Q: The target is a DUF6884 domain-containing protein from Polyangiaceae, with this sequence: MFTEKQPGAKRVALVGCSALKNKKPAPAKDFYTSALFRAAYAYAEKTCDVVVIVSAFYGAVAPKTVLHPYDRSLRKFRKNDREDWGARTIGELLSAFNPPPQLVILAGKVYADALVHGAHWHNLPRPEEPLRKIRGCGARVAWMKANTPDVKSSPCQWGNQ

The starting design is a 70-residue minibinder: QPEEDRRRLEIFSLVDEGRYEEAIEVLKKRKGAPVIDRKSLAYHILQQSKGKKEVEKEIEKIIKELEKLQ

In silico complex, binder last:
């Protein structure tokens, strides 16, 4: 899944999948088609060093990885199964990042809660959740658009150590 | 469903390790999963095994069979 080494990455976005999916194979960044996903991907690309897309079916995937249609939603799982998914998905990332980066979650509540659980399970720093106190898809999209810089932020002026 | 989840995860792990023939054998055991999901796993194996001629032949045969299902 997400196996490419990313040494020196400081901030890593975890962008949640959407129920709206392409009906044909497409790169993960184009496979999920909701306004919320597209705003989250655009925000992540400008504000983080690496963007990881998270899927109930595929786990952690790179944006360019071609995905095929599937029928699986974390919203249908019991709490323990969501937590297992979160721990496994975060675990897939562990070997790609050294030292562990700051995780930034841009996903719906069900996926975000599972990923926070997974980070805790693996003793990682608590992920940032920019959308946590913003309710509703429209408000979240508006916030992300308003906070997406025109030029990619310097990933880590402090991280040039 | 737990058994199908285990097999799905096993396939992804085997593919990540380059163990494509083993991933195909696990895929053949996934008779309880929806056809759309089985097709997605088969295409993932095909895509990741690019250049492995014998693996590609075997998985393409499975894809043809899955495409016949409704």
């Amino acid at each position: 899944m997400f196996t490419e080494k990313q040494p020196g990455a400081k901030r890593v976005a975890l962008v949640g999948c959407s129920a709206l999916k392409n009906k044909k194979p497409a790169p993960a960044k184009d496979f999920y088609t909701s306004a919320l996903f597209r705003a989250a991907y655009a925000y992540a690309e400008k504000t983080c060093d690496v963007v990881v897309i998270v899927s109930a079916f595929y786990g952690a995937v790179a944006p360019k990885t071609v995905l095929h249609p599937y029928d699986r939603s974390l919203r249908k799982f019991r709490k323990n199964d969501r937590e297992d998914w979160g721990a496994r998905t975060i675990g897939e990332l562990l070997s790609a990042f050294n030292p562990p980066p700051q995780l930034v979650i841009l996903a719906g509540k069900v996926y975000a809660d599972a990923l926070v659980h997974g980070a805790h399970w693996h003793n990682l720093p608590r992920p940032e959740e920019p959308l946590r106190k913003i309710r509703g898809c429209g408000a979240r999209v508006a916030w992300m658009k308003a906070n997406t810089p025109d030029v990619k932020s310097s990933p880590c002026q402090w991280g040039n150590q | 469903q737990p058994e199908e989840d285990r097999r799905r995860l096993e396939i992804f792990s085997l593919v990540d390790e380059g163990r494509y023939e083993e991933a195909i054998e696990v895929l053949k055991k996934r008779k309880g999963a929806p056809v759309i999901d089985r097709k997605s796993l088969a295409y993932h194996i095909l895509q990741q095994s690019k250049g492995k001629k014998e693996v590609e032949k075997e998985i393409e045969k499975i894809i043809k069979e899955l495409e016949k299902l409704q």

Where do they meet?

A: Mostly at target loops bearing Phe57, Tyr58 and the stretch from Val66 to Arg72, with Met1 and the helical Arg88 also involved. The binder uses its first and third helices, both of which touch target Phe57. All structures and binding effects here are computed, not measured in a laboratory.

Q: Each candidate is made from the best design so far, the incumbent. What does S40A do?

A: It is predicted to bind more tightly and becomes the incumbent. Binder Ser40, in helix 3, rests against target Phe57 and His68 and hydrogen-bonds to the His68 backbone. Alanine keeps both neighbors without that bond, which suggests that a small nonpolar group suits this spot better than a hydroxyl.

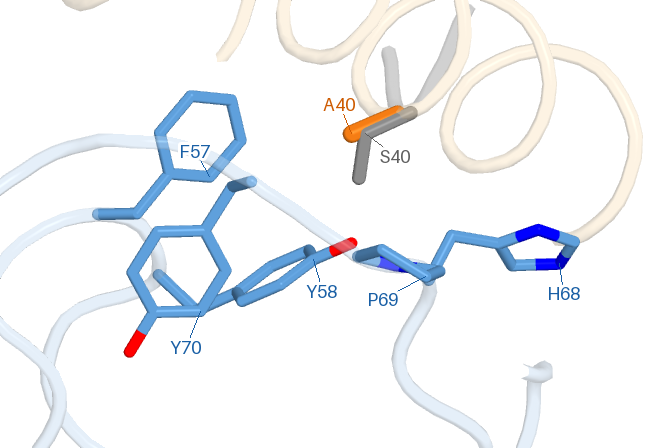
S40A is shown with the old side chain gray, the new one orange, and target Phe57, Tyr58, His68, Pro69 and Tyr70 blue. Each close-up shows one of several predicted models, with close polar atoms joined by dashes; a bond that most other predictions lack is treated as absent in the text.

Q: What about D5M/L9Q, in helix 1?

A: The pair is computed to be highly unfavorable and is dropped. Binder Asp5 forms a salt bridge with target Arg72, whereas methionine lies against target Phe77 and Asp81. Binder Arg8 also loses touch with Arg72, although Glu4 gains a bridge to it. Gln9, like leucine, meets target Arg88. Either edit could be responsible.

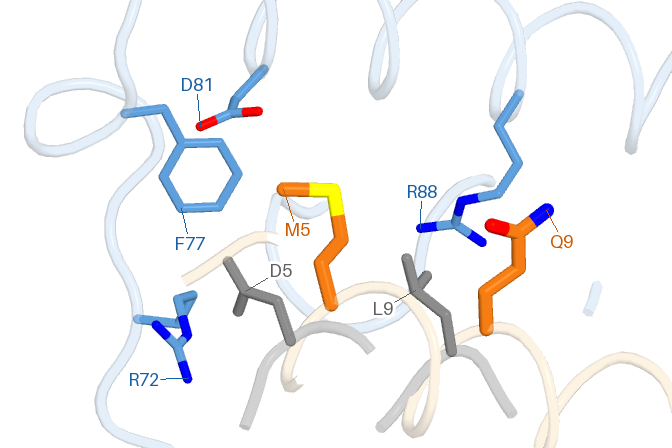
D5M/L9Q is shown with target Arg72, Phe77, Asp81 and Arg88.

Q: And A40G?

A: This candidate is predicted to bind far more weakly, so Ala40 stays. Alanine's methyl group sits against target Phe57 and His68, while glycine only grazes target Tyr58, His68 and Pro69. Removing the methyl probably leaves a gap and may loosen the helix.

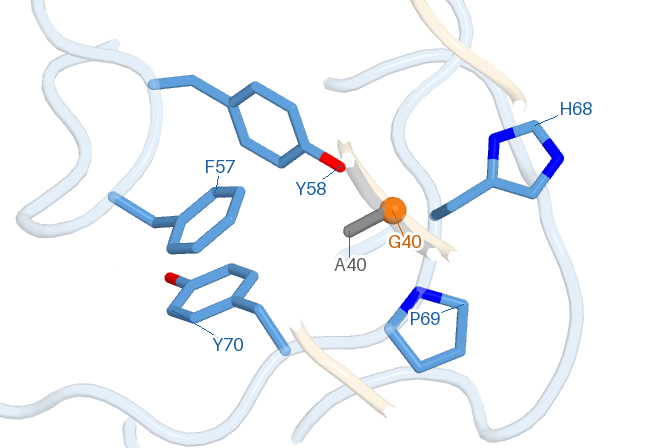
A40G appears among target Phe57, Tyr58, His68, Pro69 and Tyr70.

Q: How does F12I/A40Q fare?

A: It is predicted to be severely damaging and is discarded. In the incumbent, Phe12 of helix 1 touches target Met1, Phe57 and Tyr58, and Ala40 touches Phe57 and His68. The candidate cannot be placed reliably, so its contacts are unknown. Losing the ring and crowding position 40 are both plausible causes.

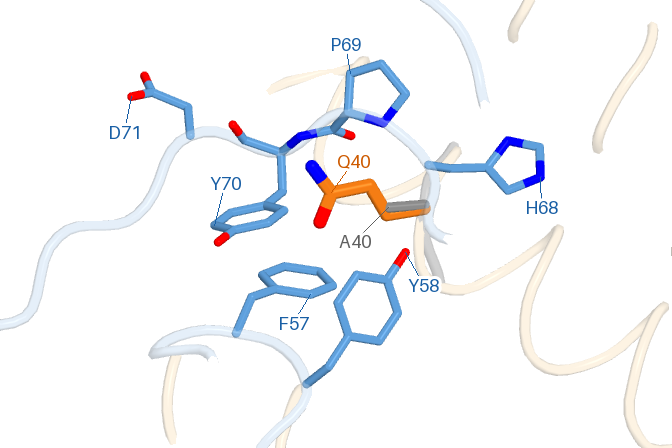
A40Q is laid onto the earlier design's pose, near target Phe57, Tyr58 and His68 through Asp71.

Q: What happens with D5L?

A: Binding is predicted to be much weaker, and Asp5 is retained. Leucine cannot form the salt bridge to target Arg72 and merely brushes target Asp81. Binder Arg8 again loses its Arg72 contact. One inference is that the aspartate's negative charge helps these two arginines lie together.

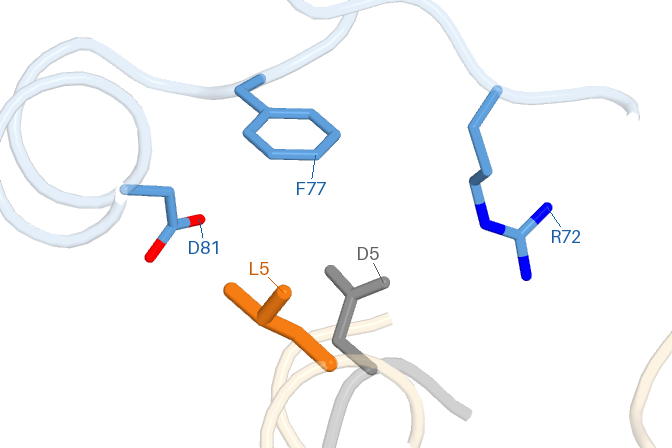
D5L is shown with target Arg72, Phe77 and Asp81.

Q: What does P34K do in the binder's loop?

A: It is predicted to be advantageous and is carried forward. Proline has no lasting contact with the target, whereas lysine reaches target Asp71 and forms a salt bridge. That added charge pair probably explains the gain.

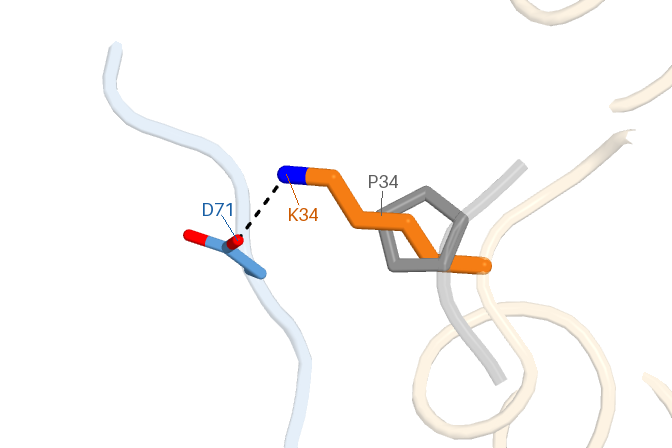
P34K is drawn beside target Asp71.

Q: And R30M/Q47E?

A: The pair is computed to be favorable, giving a new incumbent. In helix 3, Gln47 hydrogen-bonds to target His68 and the backbone of target Val66. Glutamate keeps the His68 bond, gives up the backbone bond and lies against both residues. Binder loop position 30 makes no persistent target contact before or after, but the gain cannot be assigned to either edit alone.

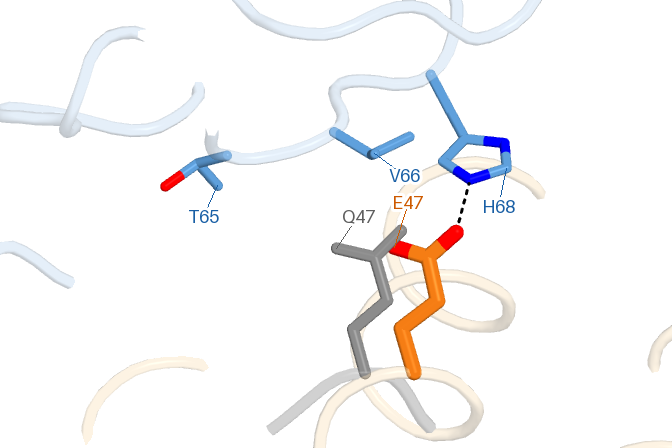
Q47E appears with target Thr65, Val66 and His68.

Q: What about D37R, in helix 3?

A: It is predicted to bind far more weakly and is set aside. Binder Asp37 touches target Phe57 and hydrogen-bonds to the backbone of target Asp71. Arginine keeps both interactions and adds a salt bridge to Asp71, but brings positive charge close to target Arg72. Binder Lys34 also loses its close fit against Asp71, as do Ala40 and Glu47 against target His68. Repulsion and bulk may outweigh the new bridge.

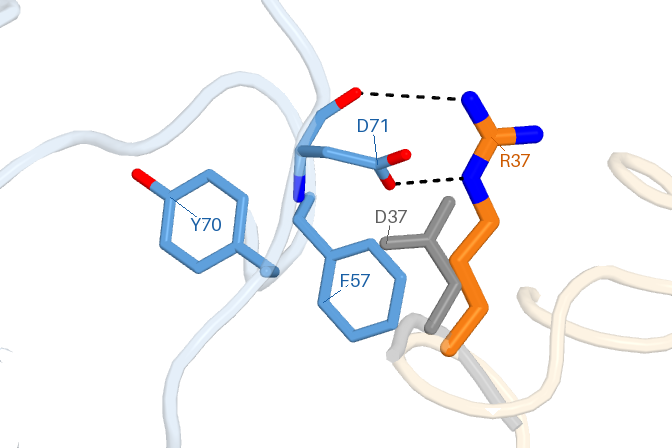
D37R is shown with target Phe57, Tyr70 and Asp71.

Q: How does L9K/Y43T turn out?

A: It is computed to be very unfavorable, so the incumbent stands. Binder Leu9 normally meets target Arg88, and Tyr43 in helix 3 meets target His68. No dependable bound arrangement emerges for this candidate, so contacts cannot show which edit matters.

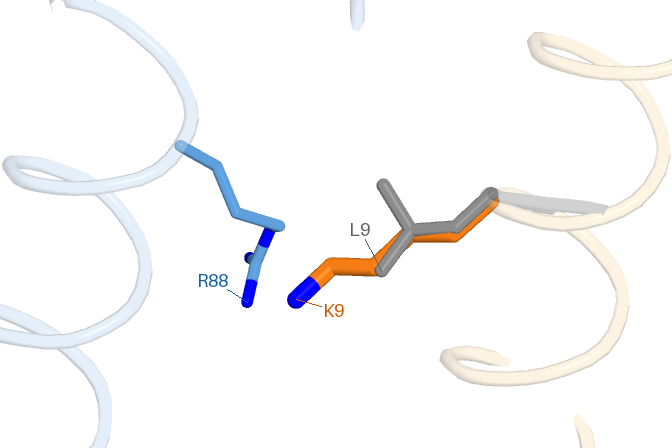
L9K is laid onto the earlier design's pose, beside target Arg88.

Q: And R8A/D37E?

A: The pair is predicted to be highly damaging and is not kept. Arg8, in binder helix 1, lies against target Phe57 and Arg72 and hydrogen-bonds to the Phe57 backbone; alanine maintains none of this. Glu37 touches target Phe57 and Tyr70 and bridges to Arg72, but lacks the bond to the target's Asp71 backbone. The lost backbone bonds may cost more than the charge pair returns.

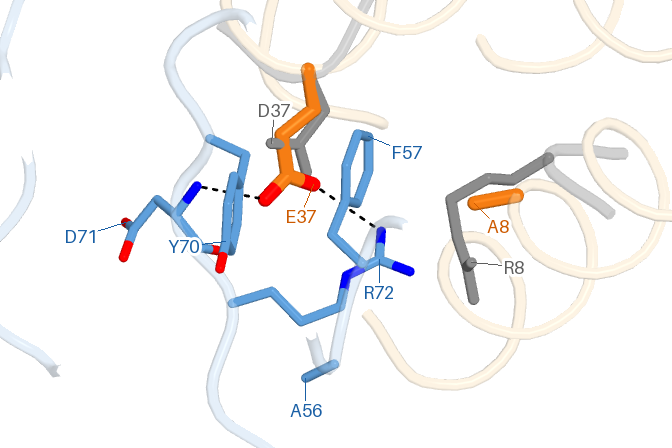
R8A/D37E appears with target Ala56, Phe57, Tyr70, Asp71 and Arg72.

Q: What does F12I do by itself?

A: It is predicted to bind much more weakly, so Phe12 stays. Isoleucine still reaches target Met1 and Tyr58 but misses Phe57, and binder Arg8 loses contact with target Arg72. The broad ring apparently covers this aromatic patch better than a shorter, branched side chain, even without any edit at position 40.

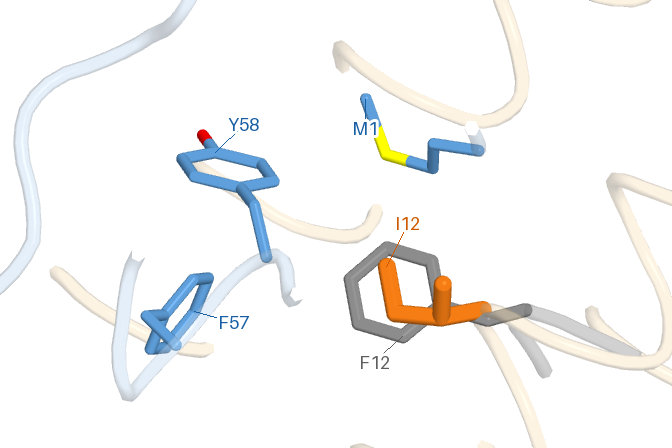
F12I is drawn with target Met1, Phe57 and Tyr58.

Q: What about D37N/Q48R?

A: This candidate is predicted to bind more tightly and takes over as incumbent. Asn37 preserves aspartate's contact with target Phe57 and its bond to the target's Asp71 backbone. In helix 3, Gln48 has no stable target contact, and arginine only skims target Met1 and Thr65. Binder Glu47 loses contact with target Val66. These contacts do not explain the gain or single out either edit.

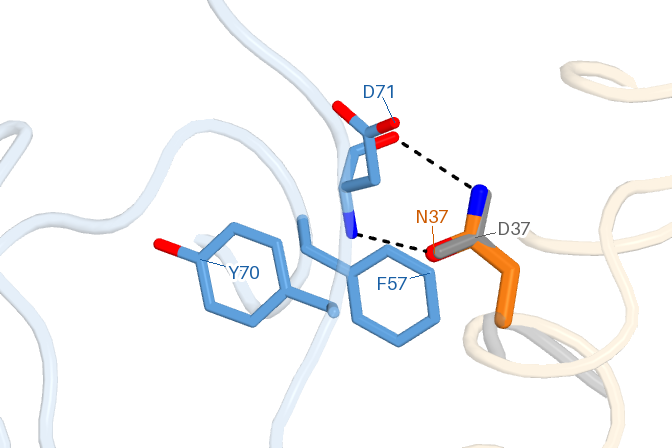
D37N is shown with target Phe57, Tyr70 and Asp71.

Q: How does D5K/N37A fare?

A: It is computed to be strongly unfavorable and is dropped. Binder Lys5 pairs with target Asp81, replacing aspartate's bridge to target Arg72. Ala37 still touches target Phe57 but loses the bond to the target's Asp71 backbone. Both losses may contribute, and the first echoes D5L.

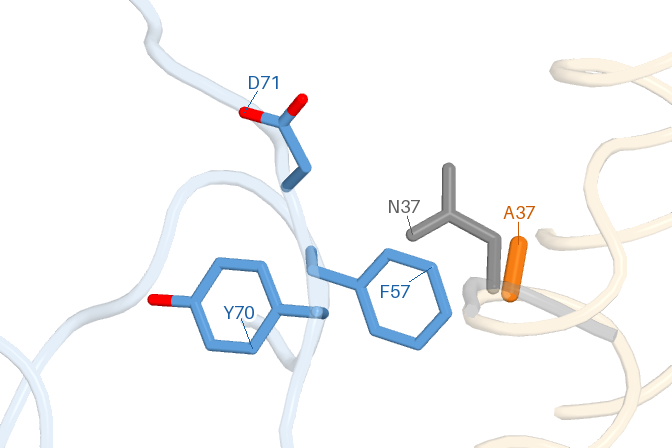
N37A appears with target Phe57, Tyr70 and Asp71.

Q: And L9K alone?

A: It is predicted to bind more weakly, so Leu9 remains. Lysine still lies against target Arg88, and binder Ser13 gains a hydrogen bond to that residue, while binder Glu47 fits less closely against target His68. Leucine may simply be a better neighbor for arginine's hydrocarbon stem than another positive side chain.

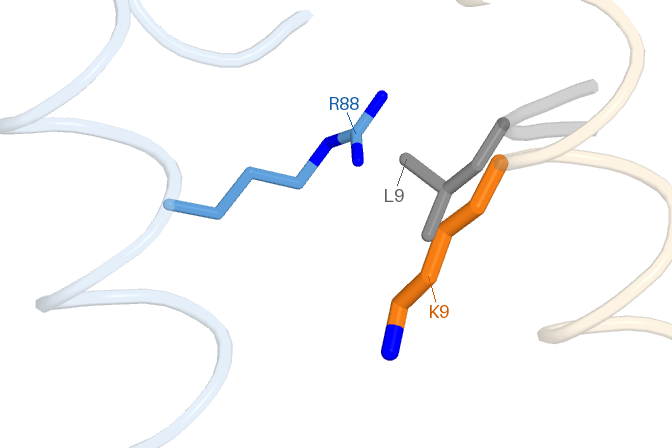
L9K is drawn beside target Arg88.

Q: What does R48N do?

A: It is predicted to be tolerated, with essentially no change, and the incumbent keeps Arg48. Asparagine gives up arginine's glancing contacts with target Met1 and Thr65, which suggests that they contribute little.

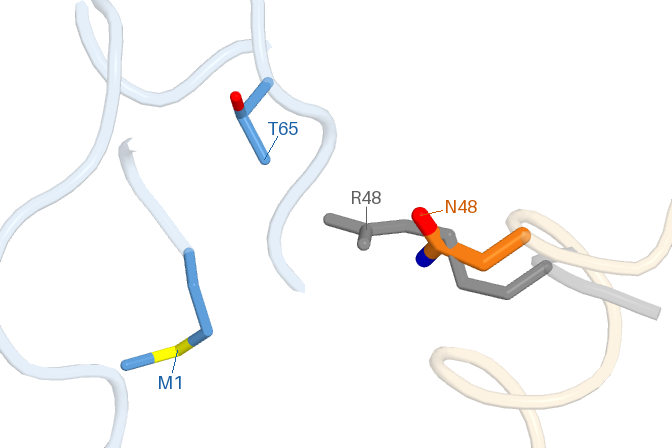
R48N is shown with target Met1 and Thr65.

Q: And R8M/N37D?

A: The pair is predicted to bind far more weakly and is not adopted. Binder Met8 stays against target Phe57 and Arg72 but loses the hydrogen bond to the Phe57 backbone. Asp37 keeps asparagine's contacts while restoring a negative charge. Earlier incumbents carry Asp37, so suspicion falls on the lost Arg8 bond, though this pair does not isolate it.

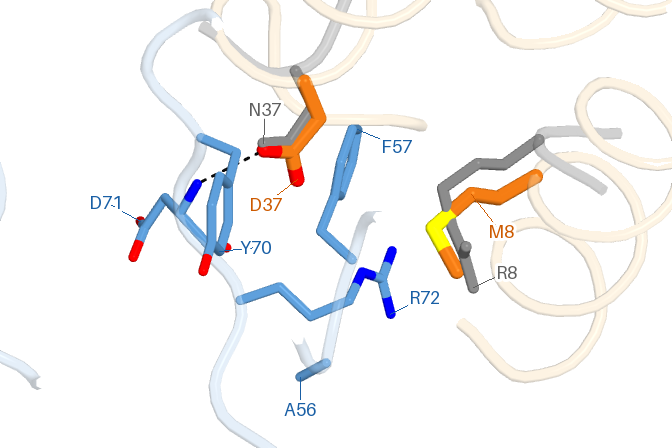
R8M/N37D appears with target Ala56, Phe57, Tyr70, Asp71 and Arg72.

Q: Which design is best overall?

A: The one carrying R30M/P34K/D37N/S40A/Q47E/Q48R, which is predicted to bind far more tightly than the start, with a confidently modelled interface. Its sequence is: QPEEDRRRLEIFSLVDEGRYEEAIEVLKKMKGAKVINRKALAYHILERSKGKKEVEKEIEKIIKELEKLQ

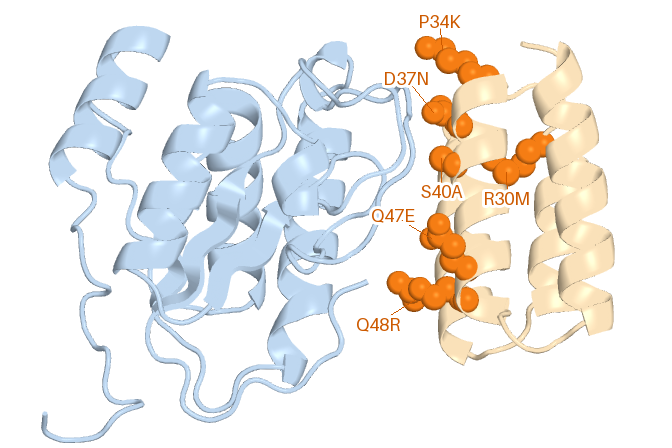
The whole final complex shows the target in pale blue, the binder in pale orange and side chains that differ from the start as orange spheres.

Q: What does this target want from a binder?

A: The predictions favor a close fit around target Phe57, supplied by binder Arg8, Phe12, Asn37, Ala40 and Leu41. Position 12 prefers the aromatic ring, and position 40 prefers a methyl group to a hydroxyl-bearing side chain or none. Hydrogen bonds to the target backbone also appear valuable, from arginine at 8 and a compact polar residue at 37.

Around that center, they favor complementary charges: binder Asp5 for target Arg72, and binder Lys34 for target Asp71. Nonpolar Leu9 suits target Arg88. Binder Tyr43 and Glu47 meet target His68, and Ile36 covers target Pro69 and Tyr70, though their separate contributions are untested.

The predictions argue against removing the acid at 5, placing positive charge at 9 or 37, or giving up a backbone hydrogen bond. A new salt bridge looks most useful when it leaves the existing contacts intact.